The binder covers one face of the target made largely of β-strands, with a loop at its edge. The strands offer greasy side chains, acidic ones and exposed backbone; the loop adds a mostly nonpolar rim. The target is a DUF6916 domain-containing protein from Betaproteobacteria, and the binder is a 74-residue minibinder. The structures are computed models, and each verdict on binding is a prediction drawn from the modelled interface; nothing here was measured.

Target sequence: MNVPSQAQLNDTLGQTYRLVLPWGESMPVELVRVSSGVPMNTRYCCYAAEFALPAGTQLGQAVYTLAPPAPGGDALSWPLLLTPIGPAEDGPVLMEAVFHYPVPQVQAESAGA
Starting binder sequence: SRELEAIIYALAKELKTDTPEFLRLIKKILKSFNLSDAEEEKIFRRVVFAIRNNPDTPASEIIEWFVKLIEREQ

Modelled complex:
């Protein structure tokens, strides 16, 4: 329901999101990868996004709030479970969000009837 | 494989997917395959997220899919 689509993520690849910690502090994170996953079956879509933390930053697994790049950044935000995954040897810590939900049903024309 | 799916389902069918017992069984099964630690962690994360986002999904669908994930990483 309140999650970014794979298309929204792809459109902002390489751009900076604002990650809000549970205590309200925030930091910039870069969207560095969007990938397709294996859905449970054809009724589902599955994808993942990886965000790079600033140099020298480490975070644990938790629900964080992510705000997309402007415009509309603060008005549109998503609470997402992010999990640290191993960095590339010389790279920053990466945080992964996984998305796995049913493909939306066609609702607009049915509801309009 | 269908035989593997049936065996895992028989072991797991009495467990709710949103329980620690189900997840511990999934993790034990993962360790029985020839996978790197990173591959195991990735598959486990996928299972946890799938269950969290889809709490009404039958265990049979989770298990069928879990086997597919393992087979792709072999």
């Amino acid at each position: 329901m309140n999650v970014p689509s794979q298309a929204q993520l792809n459109d902002t690849l390489g751009q900076t999101y604002r990650l809000v910690l549970p205590w309200g502090e925030s930091m910039p994170v870069e969207l560095v990868r969007v990938s397709s996953g294996v859905p449970m079956n054809t009724r589902y879509c599955c994808y993942a996004a990886e965000f790079a933390l600033p140099a020298g930053t480490q975070l644990g697994q938790a629900v964080y709030t992510l705000a997309p790049p402007a415009p509309g950044g603060d008005a549109l935000s998503w609470p997402l479970l992010l999990t640290p995954i191993g960095p590339a040897e010389d790279g920053p810590v990466l945080m992964e969000a996984v998305f796995h939900y049913p493909v939306p049903q066609v609702q607009a024309e049915s509801a309009g009837a | 494989s269908r035989e593997l799916e049936a065996i895992i389902y028989a072991l797991a069918k009495e467990l709710k997917t949103d329980t620690p017992e189900f997840l511990r069984l999934i993790k034990k099964i993962l360790k029985s395959f020839n996978l790197s630690d990173a591959e195991e962690e990735k598959i486990f994360r996928r299972v946890v997220f799938a269950i969290r986002n889809n709490p009404d999904t039958p265990a049979s669908e989770i298990i069928e899919w879990f086997v597919k994930l393992i087979e792709r990483e072999q």

Two binder helices and the loop between them do the work. Helix 3 lies along the strands, near the target's Leu81, Thr83, Glu96 and Val98. The loop and helix 4 reach His100 and the rim at Val38 and Met40. All swaps are in the binder, and each is tried on the running best.

## Step 1: F49R + E61V

On helix 3, Phe49 rested against the target's Leu81 and Val98. On helix 4, Glu61 formed a salt bridge with the target's Arg43. The first swap put a positive charge in place of an aromatic ring; the second put a small greasy side chain in place of an acid.

Predicted binding was much weaker, and the starting design stayed the running best. The model no longer settled on a dependable pose, so new contacts could not be read. A likely factor is that Arg brings charge to a greasy patch, but the two swaps were not separated.

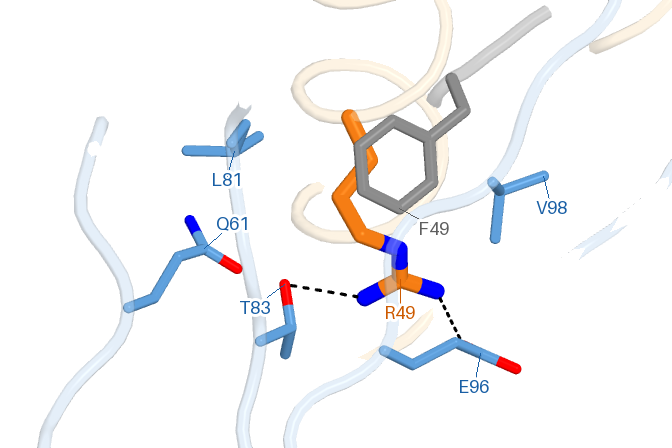
F49R in close-up, with the old side chain in gray, the new one in orange and the target's Gln61, Leu81, Thr83, Glu96 and Val98 in blue. Throughout, dashed lines are the polar contacts of just the one model drawn; only those that persist from model to model count as bonds in the text.

## Step 2: R52L + L69W

Arg52, near the end of helix 3, lay along the target's Leu81. Leu69, on helix 4, sat against Val38 on the rim. One swap removed a charge; the other enlarged a greasy side chain.

The modelled interaction got much weaker, and neither swap was kept. No trustworthy placement came out of the model. Both new residues are nonpolar and both old contacts were with nonpolar residues, so the contacts don't explain the drop.

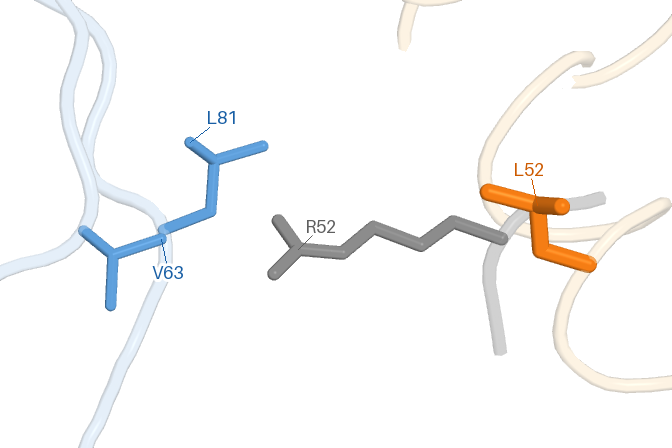
R52L in close-up, the variant laid onto the earlier design's pose, with the target's Val63 and Leu81.

## Step 3: W65S

Trp65, on helix 4, hydrogen-bonded to the backbone of the target's Val38 and spread over Met40 and His100. Ser is far smaller and has no ring.

The result was a large predicted loss, so Trp65 stayed. The pose became unreliable. With a single swap, the loss belongs to this position, probably because Ser is too small to cover what Trp had covered.

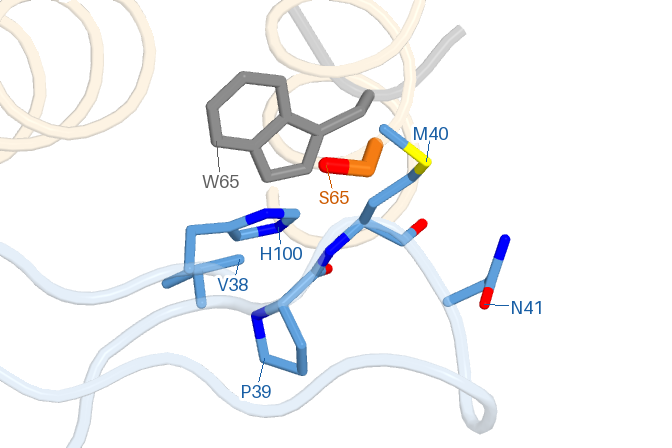
W65S in close-up, with the target's Val38, Pro39, Met40, Asn41 and His100.

## Step 4: R46I

Arg46, on helix 3, did two jobs: a salt bridge with the target's Glu96 and packing against Val98. Ile is greasy and uncharged.

Predicted binding fell sharply, and Arg46 was retained. The model gave no pose firm enough to show what Ile46 touched. Ile cannot form the salt bridge, but whether that caused the fall is not something the contacts settle.

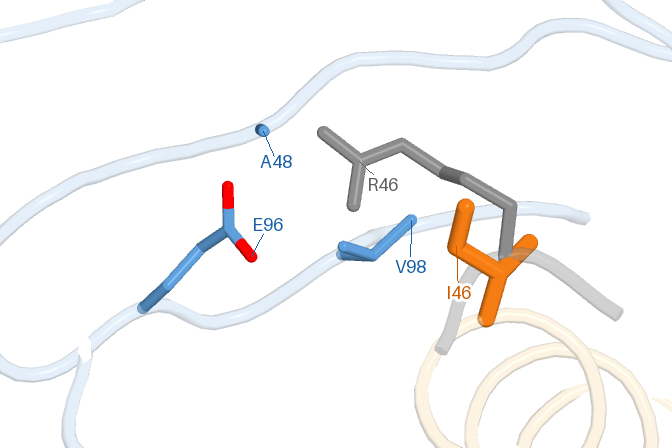
R46I in close-up, with the target's Ala48, Glu96 and Val98.

## Step 5: R45S + F49H

Arg45, on helix 3, touched the target's Thr83 and formed a salt bridge with Glu96. Phe49, one turn further on, still lay against Leu81 and Val98. The swaps offered a small polar residue at 45 and a polar aromatic ring at 49.

Predicted binding was improved, and both swaps were carried forward. Ser45 kept a hydrogen bond to Glu96. His49 packed against Leu81, Ala97 and Val98 and hydrogen-bonded to Thr83, while the unchanged Asn53 gained a hydrogen bond to the backbone of Val98. His probably suits this spot because its ring can both pack and hydrogen-bond, though the gain belongs to the pair.

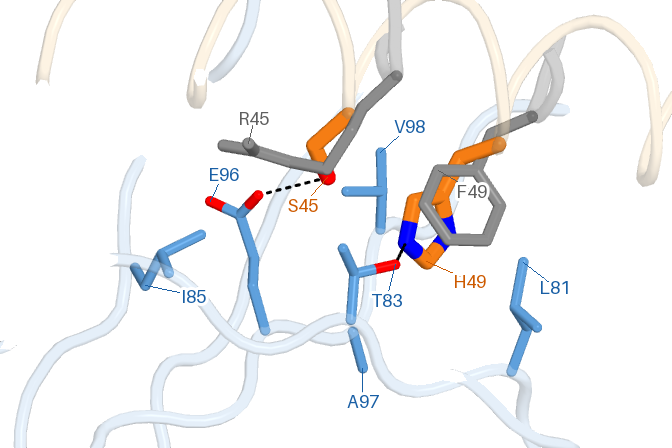
F49H and R45S in close-up, with the target's Leu81, Thr83, Ile85, Glu96, Ala97 and Val98.

## Step 6: K42R

Lys42, near the start of helix 3, stood close to the target's Arg33, a like charge. Arg keeps the positive charge on a bulkier head.

Predicted binding was essentially unchanged, and Lys42 stayed in the running best. Arg42 did form a salt bridge with the target's Glu96. The near-tie may simply reflect that the charge was the same before and after.

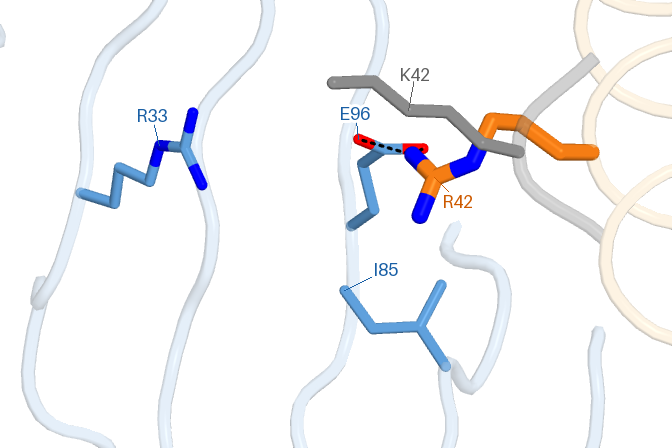
K42R in close-up, with the target's Arg33, Ile85 and Glu96.

## Step 7: L69N

Leu69 was still packed against the target's Val38. Asn is similar in size but polar.

This brought a large predicted loss, and the swap was dropped. The model lost its grip on the pose. Here position 69 was tested alone, so the loss can be placed there; a polar amide is probably a poor partner for Val38.

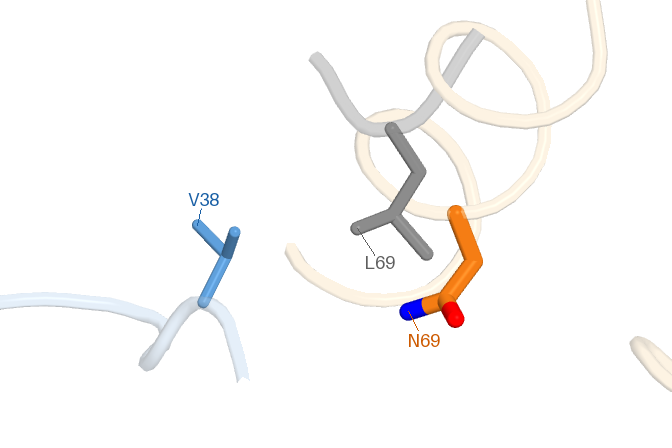
L69N in close-up, with the target's Val38.

## Step 8: N54Q

Asn54, in the loop between helices 3 and 4, touched the target's Met40 and hydrogen-bonded to the backbone of His100. Gln carries the same amide on a longer side chain.

The modelled interaction became far weaker, leaving Asn54 in place. No reliable pose remained to inspect. Since the chemical group was the same, the extra length is the likely problem.

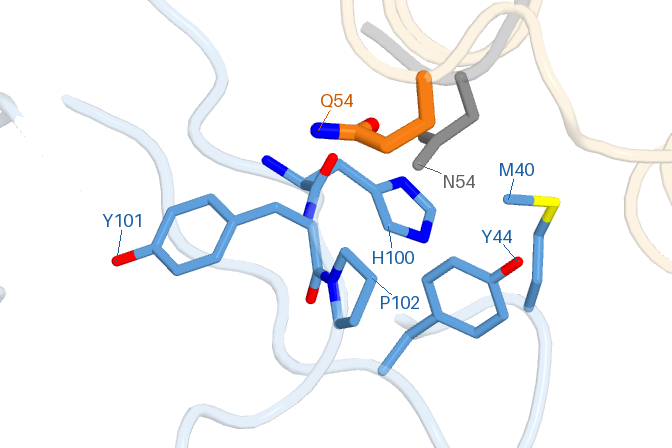
N54Q in close-up, the variant laid onto the earlier design's pose, with the target's Met40, Tyr44, His100, Tyr101 and Pro102.

## Step 9: N53Q

Asn53, next door at the end of helix 3, hydrogen-bonded to the backbone of the target's Val98. The swap was the same as in the previous step: one amide for a longer one.

This time there was a predicted gain, and Gln53 joined the running best. It hydrogen-bonded to the backbone of both Val98 and His100. The longer side chain probably allowed the second bond.

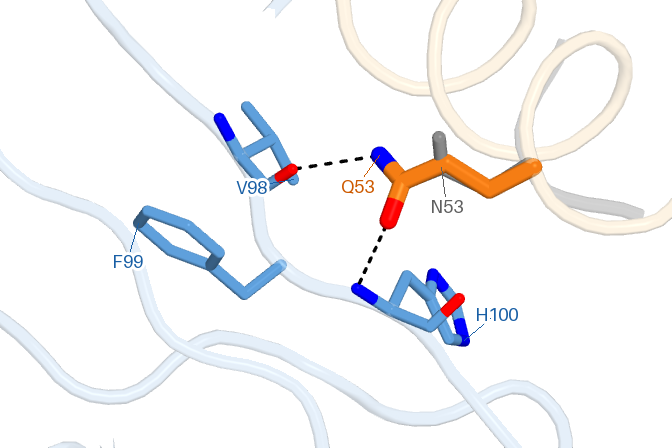
N53Q in close-up, with the target's Val98, Phe99 and His100.

## Step 10: R46K + Q53N

Arg46 still bridged to the target's Glu96 and lay against Val98; Gln53 held the backbone of Val98 and His100. One swap kept the charge at 46, and the other restored the original Asn at 53.

Predicted binding was weaker, and the running best stood. Lys46 kept both of Arg46's contacts. Asn53 kept the bond to Val98's backbone and touched Tyr101, but lost the one to His100. Elsewhere, Glu41 hydrogen-bonded to the backbone of Gly86, and Lys42 touched Ile85 while nearing Arg33. The shorter Asn is the likelier culprit, given the step before, but a share for Lys46 can't be excluded.

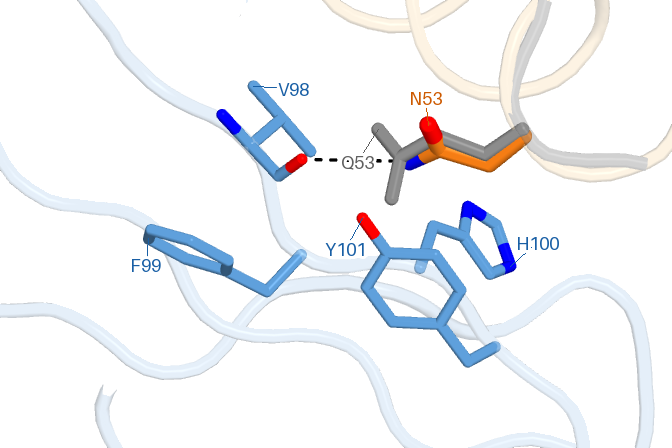
Q53N in close-up, with the target's Val98, Phe99, His100 and Tyr101.

## Step 11: Q53N + N54D

Gln53 again held the backbone of the target's Val98 and His100, while Asn54 touched Met40 and bonded to the backbone of His100. Asp is close to Asn in size but negatively charged.

The predicted loss was large, and both swaps were discarded. The pose could not be trusted. Asn53 had been tolerated with a milder loss in the previous step, so the new charge at 54 may have added to the damage, though this pairing doesn't prove it.

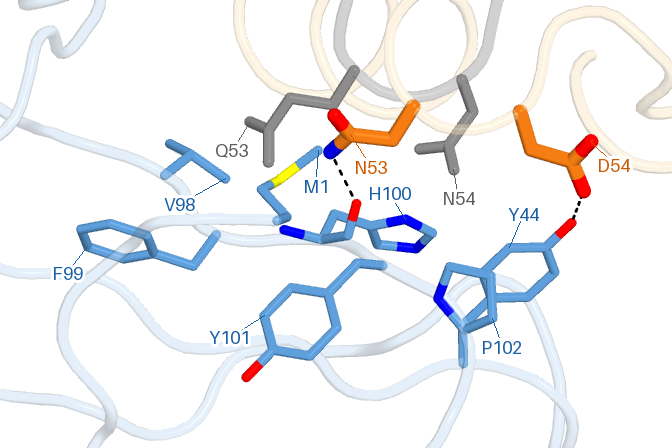
Q53N and N54D in close-up, with the target's Met1, Tyr44, Val98, Phe99, His100, Tyr101 and Pro102.

## Step 12: A50S + E61F

Ala50, on helix 3, only grazed the target's His100. Glu61, on helix 4, now hydrogen-bonded to the target's Asn41. The swaps added a hydroxyl at 50 and replaced an acid with a ring at 61.

Predicted binding was reduced, so neither was kept. Ser50 did gain packing and a hydrogen bond with His100, while Phe61 made only slight contact with Met40 and Asn41. Ser45 bonded to Glu96, Lys42 bridged to the target's Glu50, and Glu41 bonded to the backbone of Gly86. The lost hydrogen bond at 61 is a possible reason, but the swaps were not tested apart.

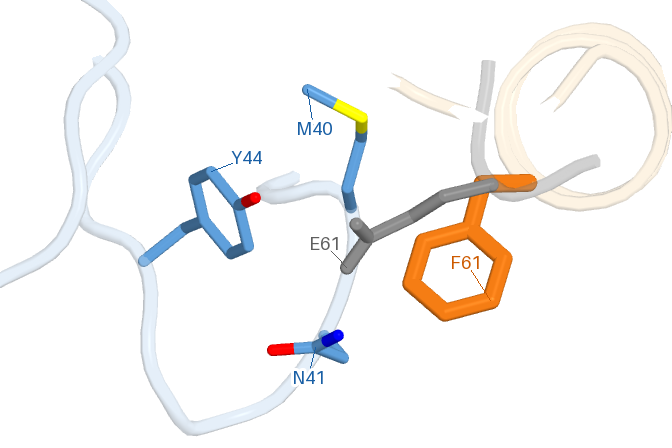
E61F in close-up, with the target's Met40, Asn41 and Tyr44.

## Step 13: H49V + E61D

His49 packed against the target's Leu81 and Val98 and hydrogen-bonded to Thr83; Glu61 bonded to the target's Asn41. Val is greasy but small, and Asp is a shorter acid.

The modelled interaction weakened greatly, and the running best was unchanged. Val49 reached only Val98. Asp61 formed a salt bridge with Arg43, Thr57 bonded to Tyr44 and Ile62 met Met40, but Lys68 lost a hydrogen bond to Met40's backbone. Val's smaller size and lack of a polar group probably hurt at 49, with the effect of Asp61 unresolved.

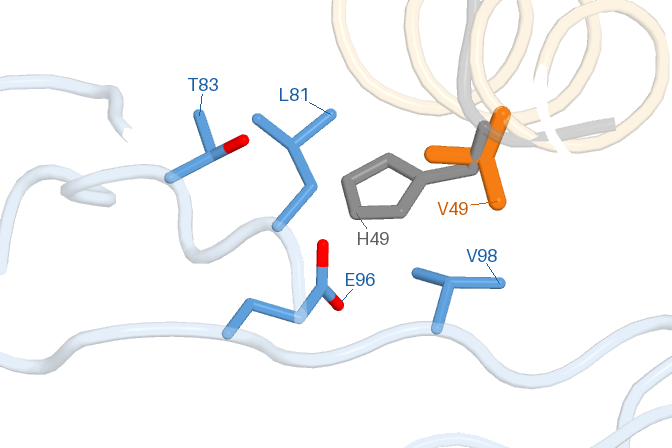
H49V in close-up, with the target's Leu81, Thr83, Glu96 and Val98.

## Step 14: R46Y + R52L

Arg46 held the target's Glu96 and Val98, and Arg52 lay along Leu81. Both swaps removed a positive charge, one for a polar ring and one for a greasy chain.

A large predicted loss followed, and both Args stayed. The model offered no dependable pose. R52L had now appeared in two sharp losses, each time with a partner, so the blame cannot be divided.

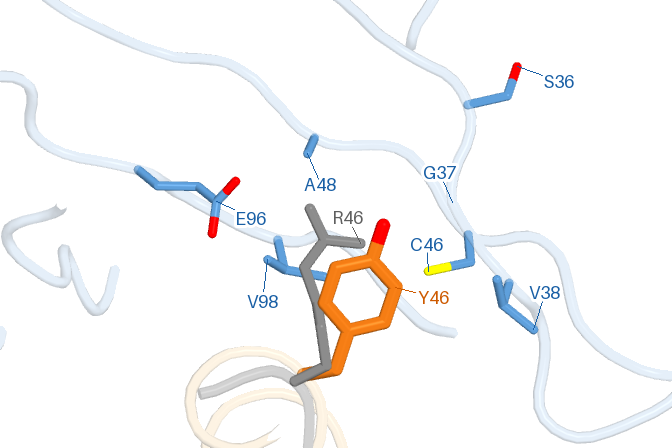
R46Y in close-up, with the target's Ser36, Gly37, Val38, Cys46, Ala48, Glu96 and Val98.

## Step 15: Q53F

Gln53 hydrogen-bonded to the backbone of the target's Val98 and His100. Phe is bulky and aromatic, and its side chain cannot hydrogen-bond that way.

Predicted binding was weaker, and Gln53 was kept. Phe53 touched many more residues: Met1, Val3, Phe99, His100 and Tyr101. Ala50 also met His100, but Lys68 lost its bond to Met40's backbone. The extra packing apparently did not repay the lost backbone bonds.

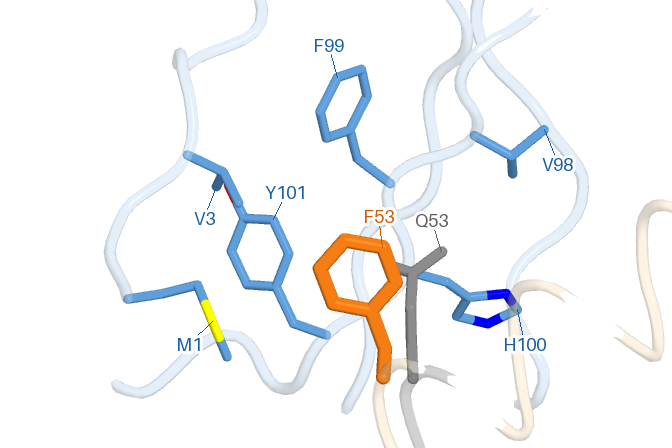
Q53F in close-up, with the target's Met1, Val3, Val98, Phe99, His100 and Tyr101.

## Step 16: R52V + I62M

Arg52 lay along the target's Leu81, and Ile62, on helix 4, made only light contact with Met40. Val is much shorter than Arg; Met is longer and more flexible than Ile.

Predicted binding dropped steeply, and neither swap was adopted. Val52 scarcely reached Leu81, although Met62 packed against Met40 and Gln53 touched Phe99. The short side chain at 52 is a plausible cause, but the pair was not split.

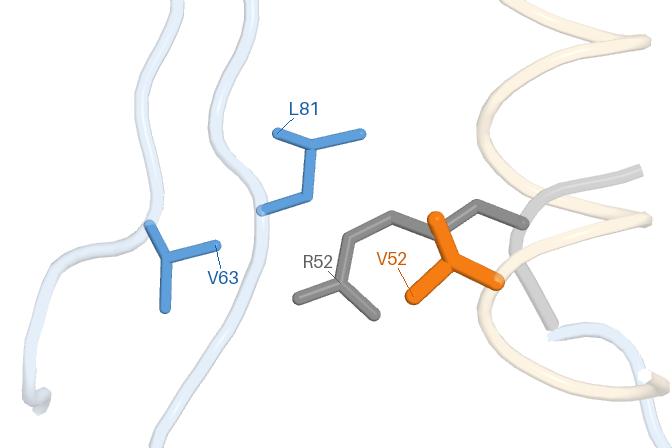
R52V in close-up, with the target's Val63 and Leu81.

## Step 17: E41N + R46F

Glu41, at the start of helix 3, had no steady contact with the target. Arg46 still formed its salt bridge with Glu96 and lay against Val98. The swaps removed a negative charge at 41 and put a greasy ring at 46.

The modelled interaction got stronger, and both swaps were carried forward. Asn41 touched the target's Ile85. Phe46 gave up the salt bridge but packed against Gly37, Cys46, Ala48 and Val98. Lys42 touched Glu96 and bridged to the target's Glu50, though it also neared Arg33; Lys68 lost its bond to Met40's backbone. The ring's broad packing probably helped, but the gain belongs to the pair.

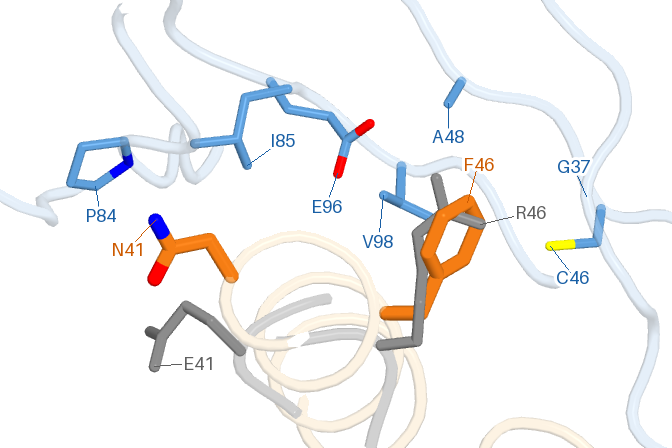
R46F and E41N in close-up, with the target's Gly37, Cys46, Ala48, Pro84, Ile85, Glu96 and Val98.

## The design that emerged

The last running best is the overall best. It carries E41N, R45S, R46F, F49H and N53Q, and its predicted binding is far stronger than the starting design's.

Final binder sequence: SRELEAIIYALAKELKTDTPEFLRLIKKILKSFNLSDAEENKIFSFVVHAIRQNPDTPASEIIEWFVKLIEREQ

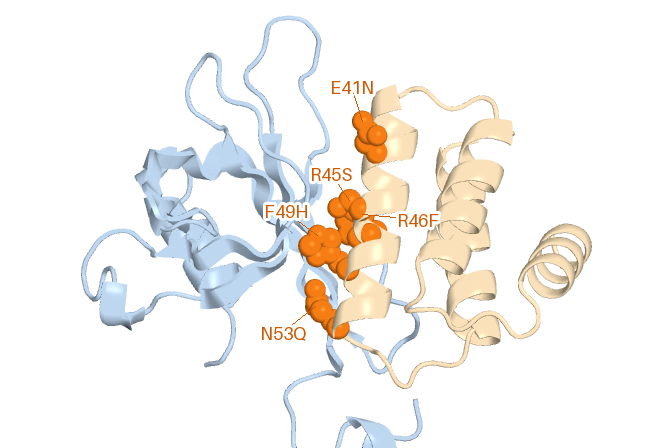
The whole final complex, with the target in pale blue, the binder in pale orange and the side chains that differ from the start as orange spheres.

## What this target wants from a binder

The predictions favor a helix 3 that combines greasy contact with well-placed polar groups. At 49, an aromatic ring that can also hydrogen-bond looks best: His came with a gain, while Arg and Val came with large losses, all in paired swaps. At 46, Phe came with a gain, Ile alone failed and Tyr failed beside R52L, so a greasy residue is not enough in itself. Lys42 is best left positive, near the target's Glu50 and Glu96; Arg there changed nothing. Ser45 is compatible with the best design, but its own effect was never isolated.

The end of helix 3 and the loop call for exact amide lengths. Position 53 favors Gln, which reaches two backbone sites, over shorter Asn or bulky Phe. Position 54 favors Asn: longer Gln failed alone, and charged Asp failed beside another swap.

On helix 4, Trp65 and Leu69 anchor the rim at Val38 and Met40. Small Ser at 65 and polar Asn at 69 were each costly alone. It also seems prudent to keep Arg52 along Leu81 and Glu61 near Asn41, since every swap tried there coincided with a loss, though always in company. Above all, the predictions advise against trading backbone hydrogen bonds for sheer bulk.